# Side-chain swaps in a nanobody against an Enterococcus BD-FAE-like protein

The target was a BD-FAE-like domain-containing protein from Enterococcus.

Target sequence: MKILPITMEDTQNKLTVHAMGYVMDTIPEIDPNRRRPAIIICPGGGYHRLSPRESEPVAIQMLALGYQAFILQYSVDAESFYPKQLFQLAHLIRYVRQHAMEFTVDPEKIVVAGFSAVGHLT

Starting nanobody, numbered sequentially along the chain: QLQLVESGGGLVQAGGSLRLSCTASGSIIQMGWFRQGPGKEREFVAVIVVVTGRTYYVDSVKGRFTISRDNAKNTLYLQMNSLKSEDTAVYYCAAFLEDDDGGFYWGKGTRVTVSS

Predicted starting complex, target first:
Amino acid sequence: MKILPITMEDTQNKLTVHAMGYVMDTIPEIDPNRRRPAIIICPGGGYHRLSPRESEPVAIQMLALGYQAFILQYSVDAESFYPKQLFQLAHLIRYVRQHAMEFTVDPEKIVVAGFSAVGHLT
Amino acid sequence: QLQLVESGGGLVQAGGSLRLSCTASGSIIQMGWFRQGPGKEREFVAVIVVVTGRTYYVDSVKGRFTISRDNAKNTLYLQMNSLKSEDTAVYYCAAFLEDDDGGFYWGKGTRVTVSS
Repeated sequence: MKILPITMEDTQNKLTVHAMGYVMDTIPEIDPNRRRPAIIICPGGGYHRLSPRESEPVAIQMLALGYQAFILQYSVDAESFYPKQLFQLAHLIRYVRQHAMEFTVDPEKIVVAGFSAVGHLT
Repeated sequence: QLQLVESGGGLVQAGGSLRLSCTASGSIIQMGWFRQGPGKEREFVAVIVVVTGRTYYVDSVKGRFTISRDNAKNTLYLQMNSLKSEDTAVYYCAAFLEDDDGGFYWGKGTRVTVSS
């Protein structure tokens, strides 16, 4: 298992996107061609930050279910109202699809879970 | 080359309906609609996350507006029902592409005027 910090820059929208990847390696002796579905976790609690108590245990559980897991981390320093959260989600989806080989992900099997700030600031 | 072409705007009476469309090409991650009313900043209206099919709406349009995309994946729609004068705006299509390093692409907009 690898825990991978991910940073993406969007200069057009003055946006830095942070995420944490939880990625299981393949076992070549068992199945060298295994591709896992990916889950993007958007924890609740508004736009302040992702709680380790809420997000990491969920990511670890999703690994056990056969997913590669990615926690989207919202900026806490900005007025992070949408559409910024929609842009952050879009960036992470693209990043996971573009790096599907590295993450051993099936780029056609991406799920978004949890209360996403993708349309609601609650 | 990406081109976003909106259509379907016009003048409509309050309580009426309009259907906006937007044609885009390429591998799309997200598509959505934004609007800018007179003297206001551009605001989010609706989005579809293409890989999951999930849709999201601003609260003021929930139950009245429906975003959808056809099977050809060339056209995004916004069905607007029970229109109100406060829905008067220029409506912009926006798309986020897989095969690009940039942010969202914006259309030129289509004007919707709702008369009371």

Every structure and binding effect described here was predicted by computation, not measured.

Step 1. The variant with Thr52Trp and Leu97Gln was predicted to bind more weakly than the starting design, which remained the running best. Thr52, in the binder's CDR2 loop, had grazed target Ile110, Val111 and Val112, while Leu97 in CDR3 had hydrogen-bonded to target Arg94 through its backbone. The variant could not be placed reliably. Tryptophan may have been too bulky, but neither swap was tested alone.

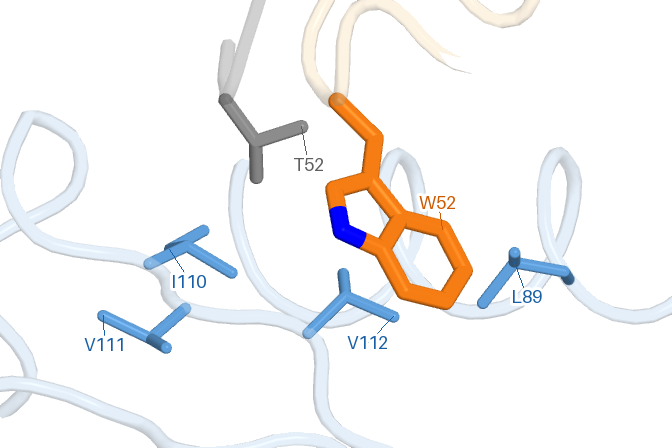
Thr52Trp, with the old side chain in gray, the new one in orange and target Leu89, Ile110, Val111 and Val112 in blue. These views use one predicted model apiece and draw its polar contacts as dashes; the text follows the consensus of the predictions, so the two can differ.

Step 2. Phe96Leu rendered the binder far less potent in predicted binding and was dropped. The phenylalanine, in CDR3, had rested against Ala90, His91 and Arg94 on a target helix. With leucine, no dependable binding geometry emerged, suggesting that this version of the binder relied on the ring's broad surface.

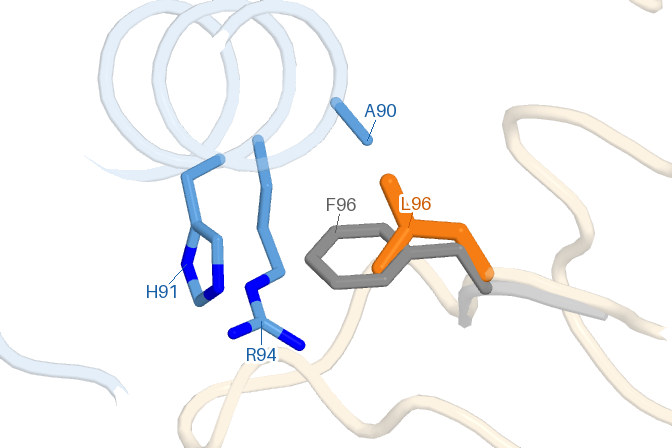
Phe96Leu, laid onto the earlier design's pose beside target Ala90, His91 and Arg94.

Step 3. Under Thr52Leu and Asp100Thr, predicted affinity moved upward, and both swaps entered the running best. Leu52 settled against Val112 on a target strand, a natural pairing of nonpolar side chains. In CDR3, Thr100 kept the backbone hydrogen bond to target Arg94, bonded to that arginine through its side chain too, and reached target Gln98 through its backbone. Binder Tyr56 also gained contact with target Phe115, while binder Ile29 left target Ala90. Either swap could have driven the gain.

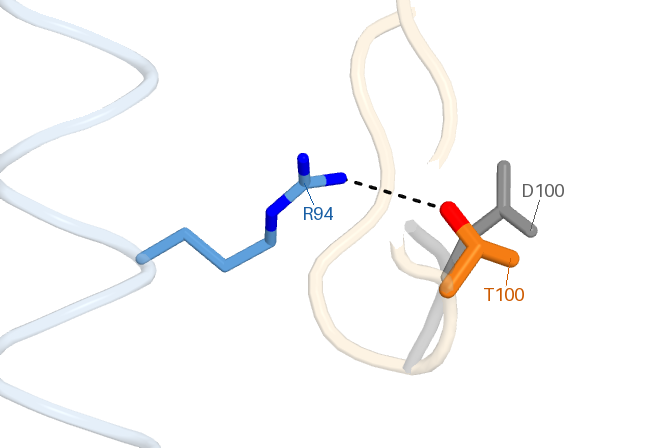
Asp100Thr beside target Arg94.

Step 4. Val51Gln with Leu97Asn amounted to a predicted downgrade, and neither was kept. Val51 in CDR2 had leaned on target Ile93 and Arg97. Glutamine instead touched target Ile110 and hydrogen-bonded to Arg97 and the Pro107 backbone. Asn97 preserved the backbone bond to target Arg94, but binder Thr100 lost the bonds gained in step 3. The new polar contacts may not have repaid those losses.

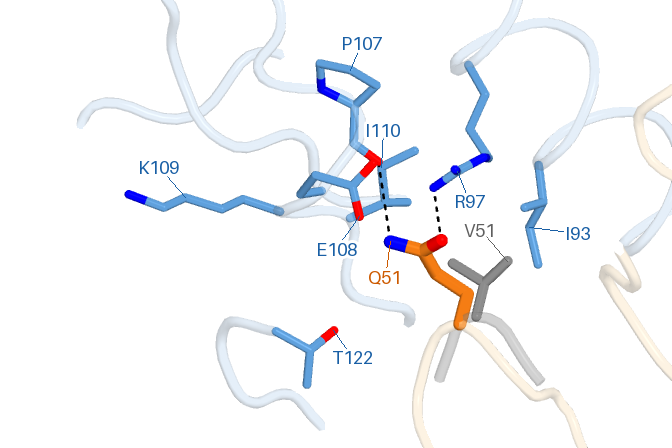
Val51Gln among target Ile93, Arg97, Pro107 and Ile110.

Step 5. The Ile29Val and Tyr56Phe variant was expected to bind more weakly than the running best and was set aside. Ile29 in CDR1 had spanned target Ile93 and Arg94, but the shorter valine reached only Ile93. Just past CDR2, Phe56 held target Phe115 but let go of Leu86, and binder Thr100 again lost its added bonds. Trimming position 29 plausibly loosened the fit against the helix.

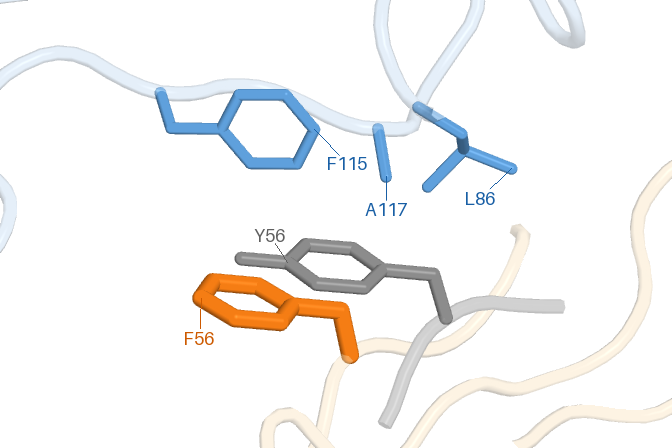
Tyr56Phe near target Leu86, Phe115 and Ala117.

Step 6. Phe96Leu, now tried alongside Leu52 and Thr100, made the binder more potent in predicted binding and joined the running best. Leucine covered target Ala90, His91 and Arg94, as the ring had. Binder Ile29 regained target Ala90, binder Phe44 met target Pro83, and the backbone of binder Phe104 bonded to target Asp10. The contrast with step 2 suggests that the intervening swaps had steadied the complex enough for a smaller side chain to let its neighbors settle closer.

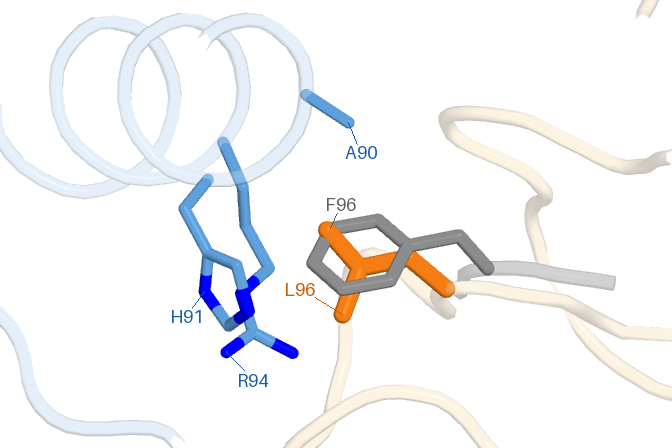
Phe96Leu against target Ala90, His91 and Arg94.

Step 7. Under Leu96Met and Gly103Leu, computed affinity fell steeply, so the running best stood. Methionine kept leucine's partners on the helix. Gly103 in CDR3 had only skimmed target Asp10, Asn13 and His91, whereas Leu103 lay against target Gln12. New backbone bonds appeared nearby, but binder Phe44 lost target Pro83, and binder Thr100 lost its added bonds. The longer side chains may have pushed CDR3 into a poorer arrangement.

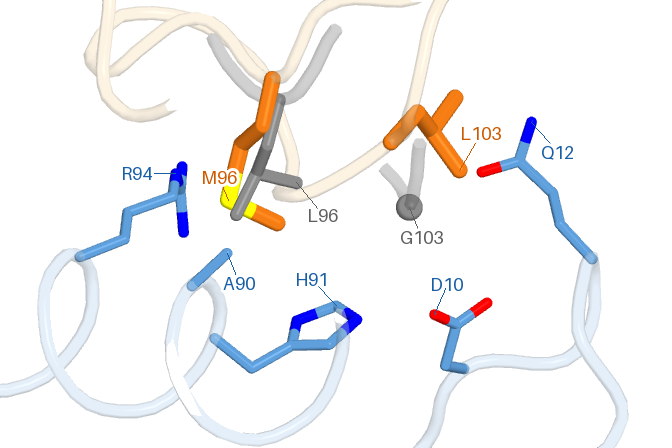
Leu96Met and Gly103Leu with target Asp10, Gln12, Ala90, His91 and Arg94.

Step 8. Tyr56Phe alone was a roughly neutral swap for predicted binding and was not adopted. Tyrosine had contacted target Phe115, and phenylalanine contacted both Phe115 and Leu86. The hydroxyl therefore seemed dispensable, which made Ile29Val the likelier cause of the decline in step 5.

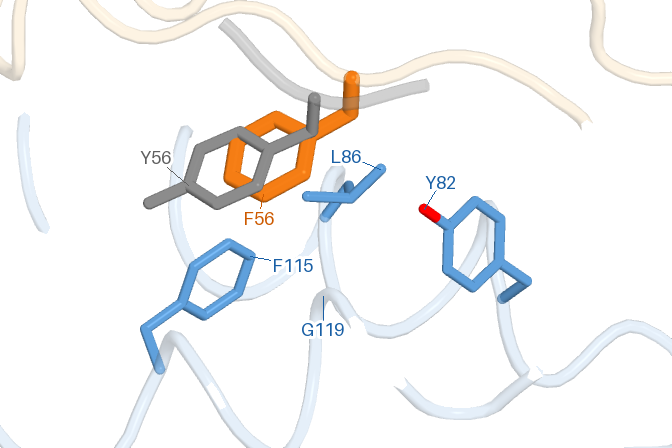
Tyr56Phe near target Tyr82, Leu86 and Phe115.

Step 9. The Leu96His variant was predicted to bind far more weakly than the running best and was discarded. Where leucine had fitted against target Ala90, His91 and Arg94, histidine left the binder without a trustworthy placement. A polar ring was probably a poor match for the alanine methyl group and the nonpolar stem of the arginine.

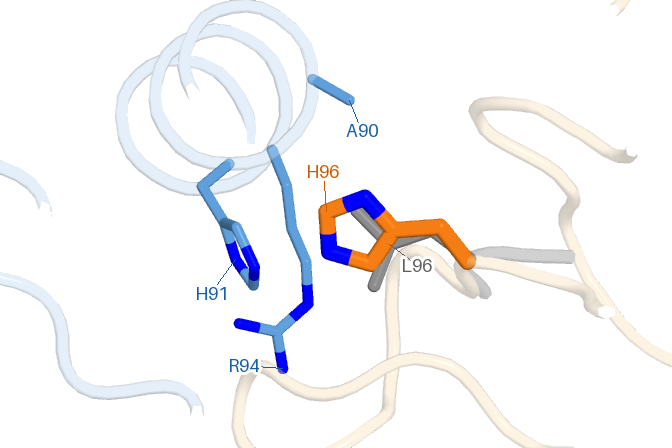
Leu96His beside target Ala90, His91 and Arg94.

Step 10. Met31Glu and Thr100Asp rendered the binder more potent in modeled binding, giving a new running best. Position 31, at the end of CDR1, had no consistent target contact before or after. The restored Asp100 kept the backbone bonds to target Arg94 and Gln98 but lacked threonine's side-chain bond, and binder Gln30 gained a hydrogen bond to the backbone of target Leu86. Extra negative charge may have suited the helix's arginines, though the contacts did not reveal which swap mattered.

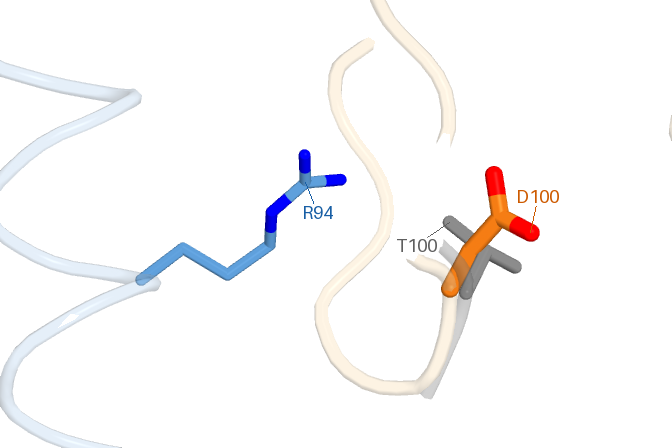
Thr100Asp beside target Arg94.

Step 11. Under Leu96Trp and Gly103Gln, predicted affinity dropped sharply, and both were rejected. Leu96 had sat snugly on the target helix, with Gly103 brushing target Asp10, Asn13 and His91, but the variant found no convincing way to dock. Both swaps added considerable bulk, so crowding at either site was a reasonable explanation.

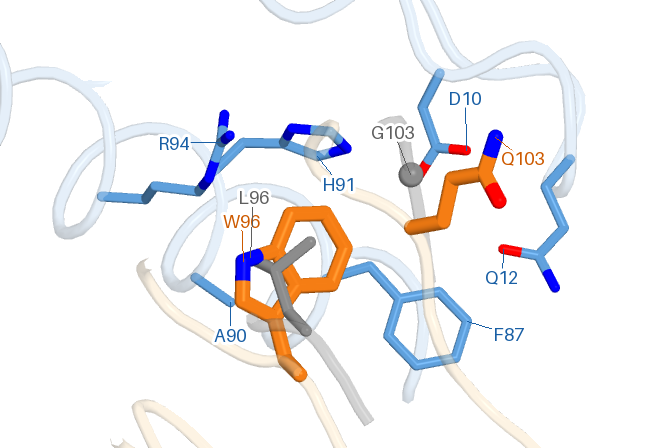
Leu96Trp and Gly103Gln with target Asp10, Gln12, Phe87, Ala90, His91 and Arg94.

Step 12. Leu96Met with Asp100Thr came out as a large predicted downgrade, leaving the running best unchanged. Met96 retained the helix contacts, and Thr100 even added a side-chain bond to target Arg94. Farther along CDR3, however, Phe104 lost its backbone bonds to target Asp10 and Asn13 and its contact with His91. Methionine also featured in step 7, making it a suspect, although it was never tried alone.

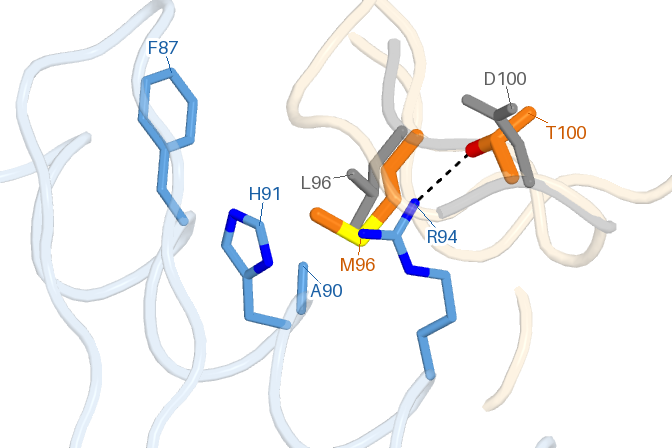
Leu96Met and Asp100Thr with target Phe87, Ala90, His91 and Arg94.

Step 13. The Leu97Tyr and Gly102Ser variant was expected to bind on par with the running best and was not carried forward. Both CDR3 positions hydrogen-bonded to target Arg94 through their backbones, before and after. Such bonds can survive a change of side chain, which probably explained the tolerance.

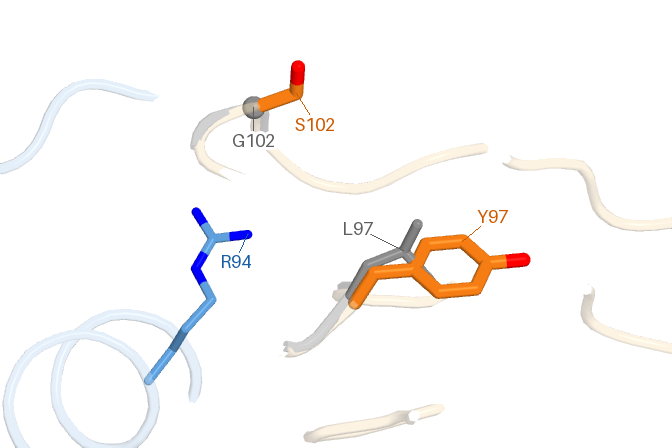
Gly102Ser and Leu97Tyr around target Arg94.

Step 14. Val47Lys left the binder far less potent in predicted binding and was dropped. Val47, on the strand leading into CDR2, had pressed against target Leu86, and with lysine the complex could no longer be modeled with confidence. Burying a long, charged side chain against a leucine likely cost too much.

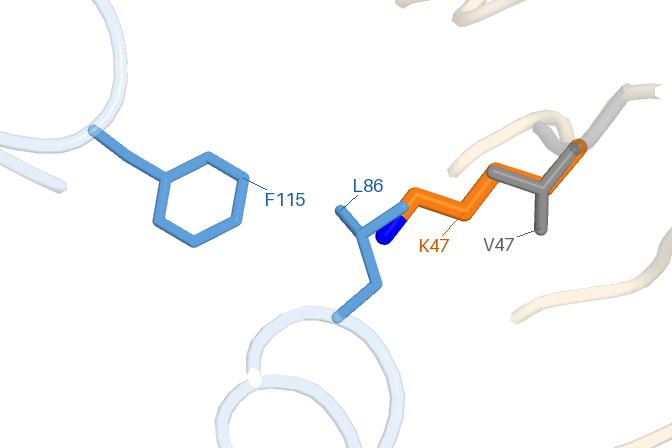
Val47Lys, laid onto the earlier design's pose near target Leu86 and Phe115.

Step 15. Under Asp101Gln and Gly103His, computed affinity moved downward, and the running best held. Both CDR3 positions made only glancing contacts before and after, but their neighbors changed partners. Despite some new contacts elsewhere, binder Asp100 lost its backbone bonds to target Arg94 and Gln98, and binder Glu98 lost its own to target Gln98. Replacing the flexible glycine may have reshaped the loop, though Gln101 could also have contributed.

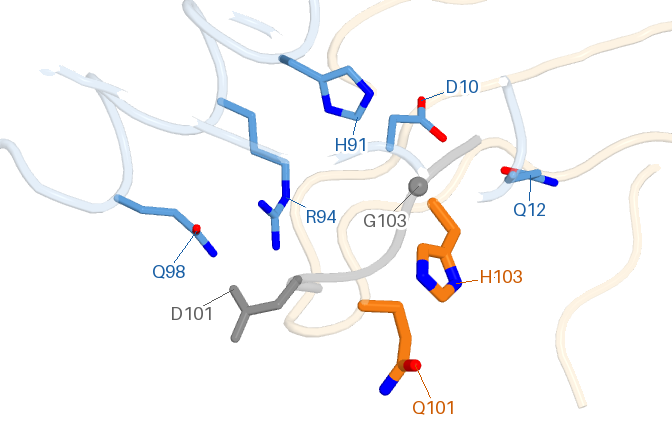
Gly103His and Asp101Gln with target Asp10, Gln12, His91, Arg94 and Gln98.

Step 16. Thr55Asn was a roughly neutral swap for modeled binding and was not retained. Neither residue, sitting just after CDR2, made lasting contact with the target, so exchanging one small polar side chain for another presumably left the interface undisturbed.

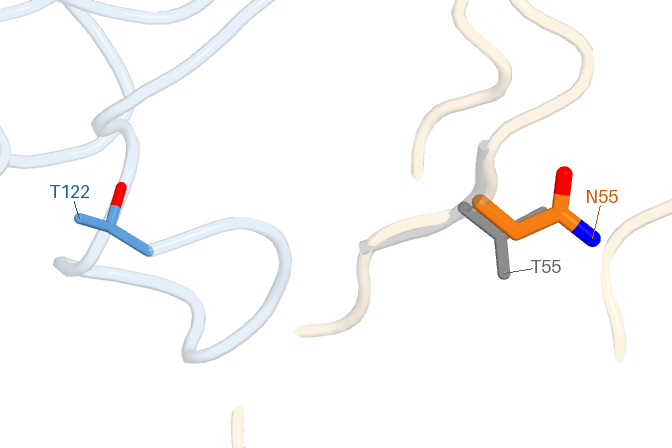
Thr55Asn with target Thr122.

Step 17. The Tyr56Phe and Phe104Trp variant was predicted to bind more weakly than the running best and was passed over. Trp104 kept the backbone bonds to target Asp10 and Asn13 and still covered Phe87, Ala90 and His91. Phe56 stayed on target Leu86 but traded Phe115 for Val118 and Leu121, while binder Leu52 lost target Ile93. Since Tyr56Phe alone had been neutral, the larger ring at 104 was the likelier burden, although its own contacts did not show why.

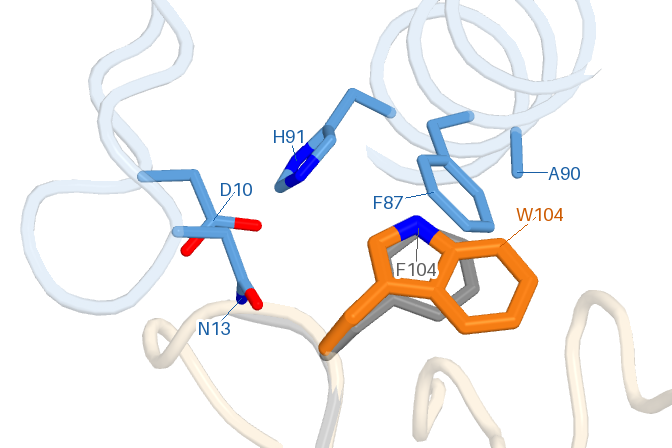
Phe104Trp among target Asp10, Asn13, Phe87, Ala90 and His91.

Step 18. Tyr56Phe by itself left the binder about equally potent in predicted binding, and tyrosine stayed. Phenylalanine gave up target Leu86 and Phe115 and merely brushed Tyr82 and Ser116. That this cost so little suggested a peripheral role for position 56, and it strengthened the case against Trp104 in step 17.

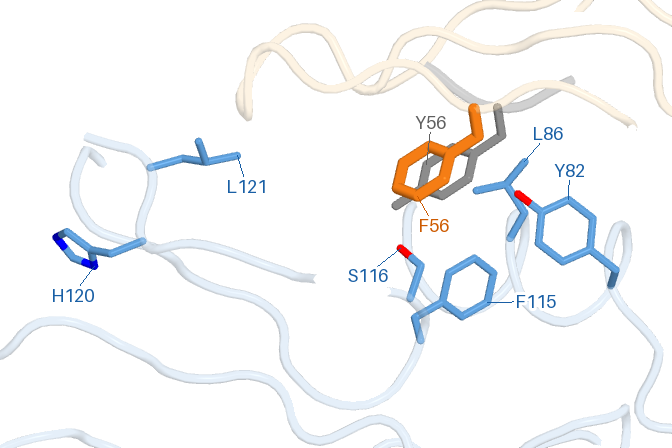
Tyr56Phe near target Tyr82, Leu86, Phe115 and Ser116.

The best design overall came from step 10 and differed from the start by Met31Glu, Thr52Leu and Phe96Leu. Its predicted binding was far better than the starting design's, with moderate confidence in the modeled interface.

Final sequence: QLQLVESGGGLVQAGGSLRLSCTASGSIIQEGWFRQGPGKEREFVAVIVVVLGRTYYVDSVKGRFTISRDNAKNTLYLQMNSLKSEDTAVYYCAALLEDDDGGFYWGKGTRVTVSS

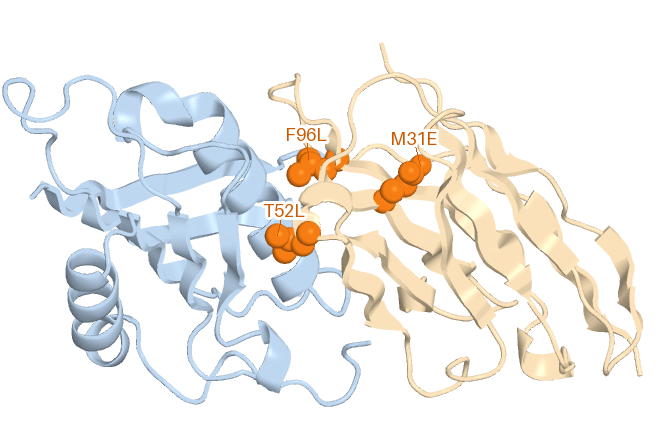
The final complex, with the target in pale blue, the binder in pale orange and the side chains that differ from the start as orange spheres.

The predictions favored nonpolar cover for the target's helical face at Leu86, Phe87, Ala90 and Ile93, supplied chiefly by binder Ile29, Phe34, Phe44, Val47, Leu96, Phe104 and Trp106. Binder Leu52 extended that cover to target Val112. At the polar end of the helix, the backbone of binder positions 97, 98, 100 and 102 engaged target Arg94 or Gln98, and binder Glu98 formed a salt bridge with target Arg97. Loop shape seemed to matter more there than most individual side chains.

Position 96 was especially sensitive, with leucine favored only after other swaps were in place. The predictions disfavored histidine there and lysine at 47. On the less direct evidence of paired swaps, they also argued against methionine or tryptophan at 96, tryptophan at 52 or 104, valine at 29, glutamine at 51 and bulky replacements for Gly103.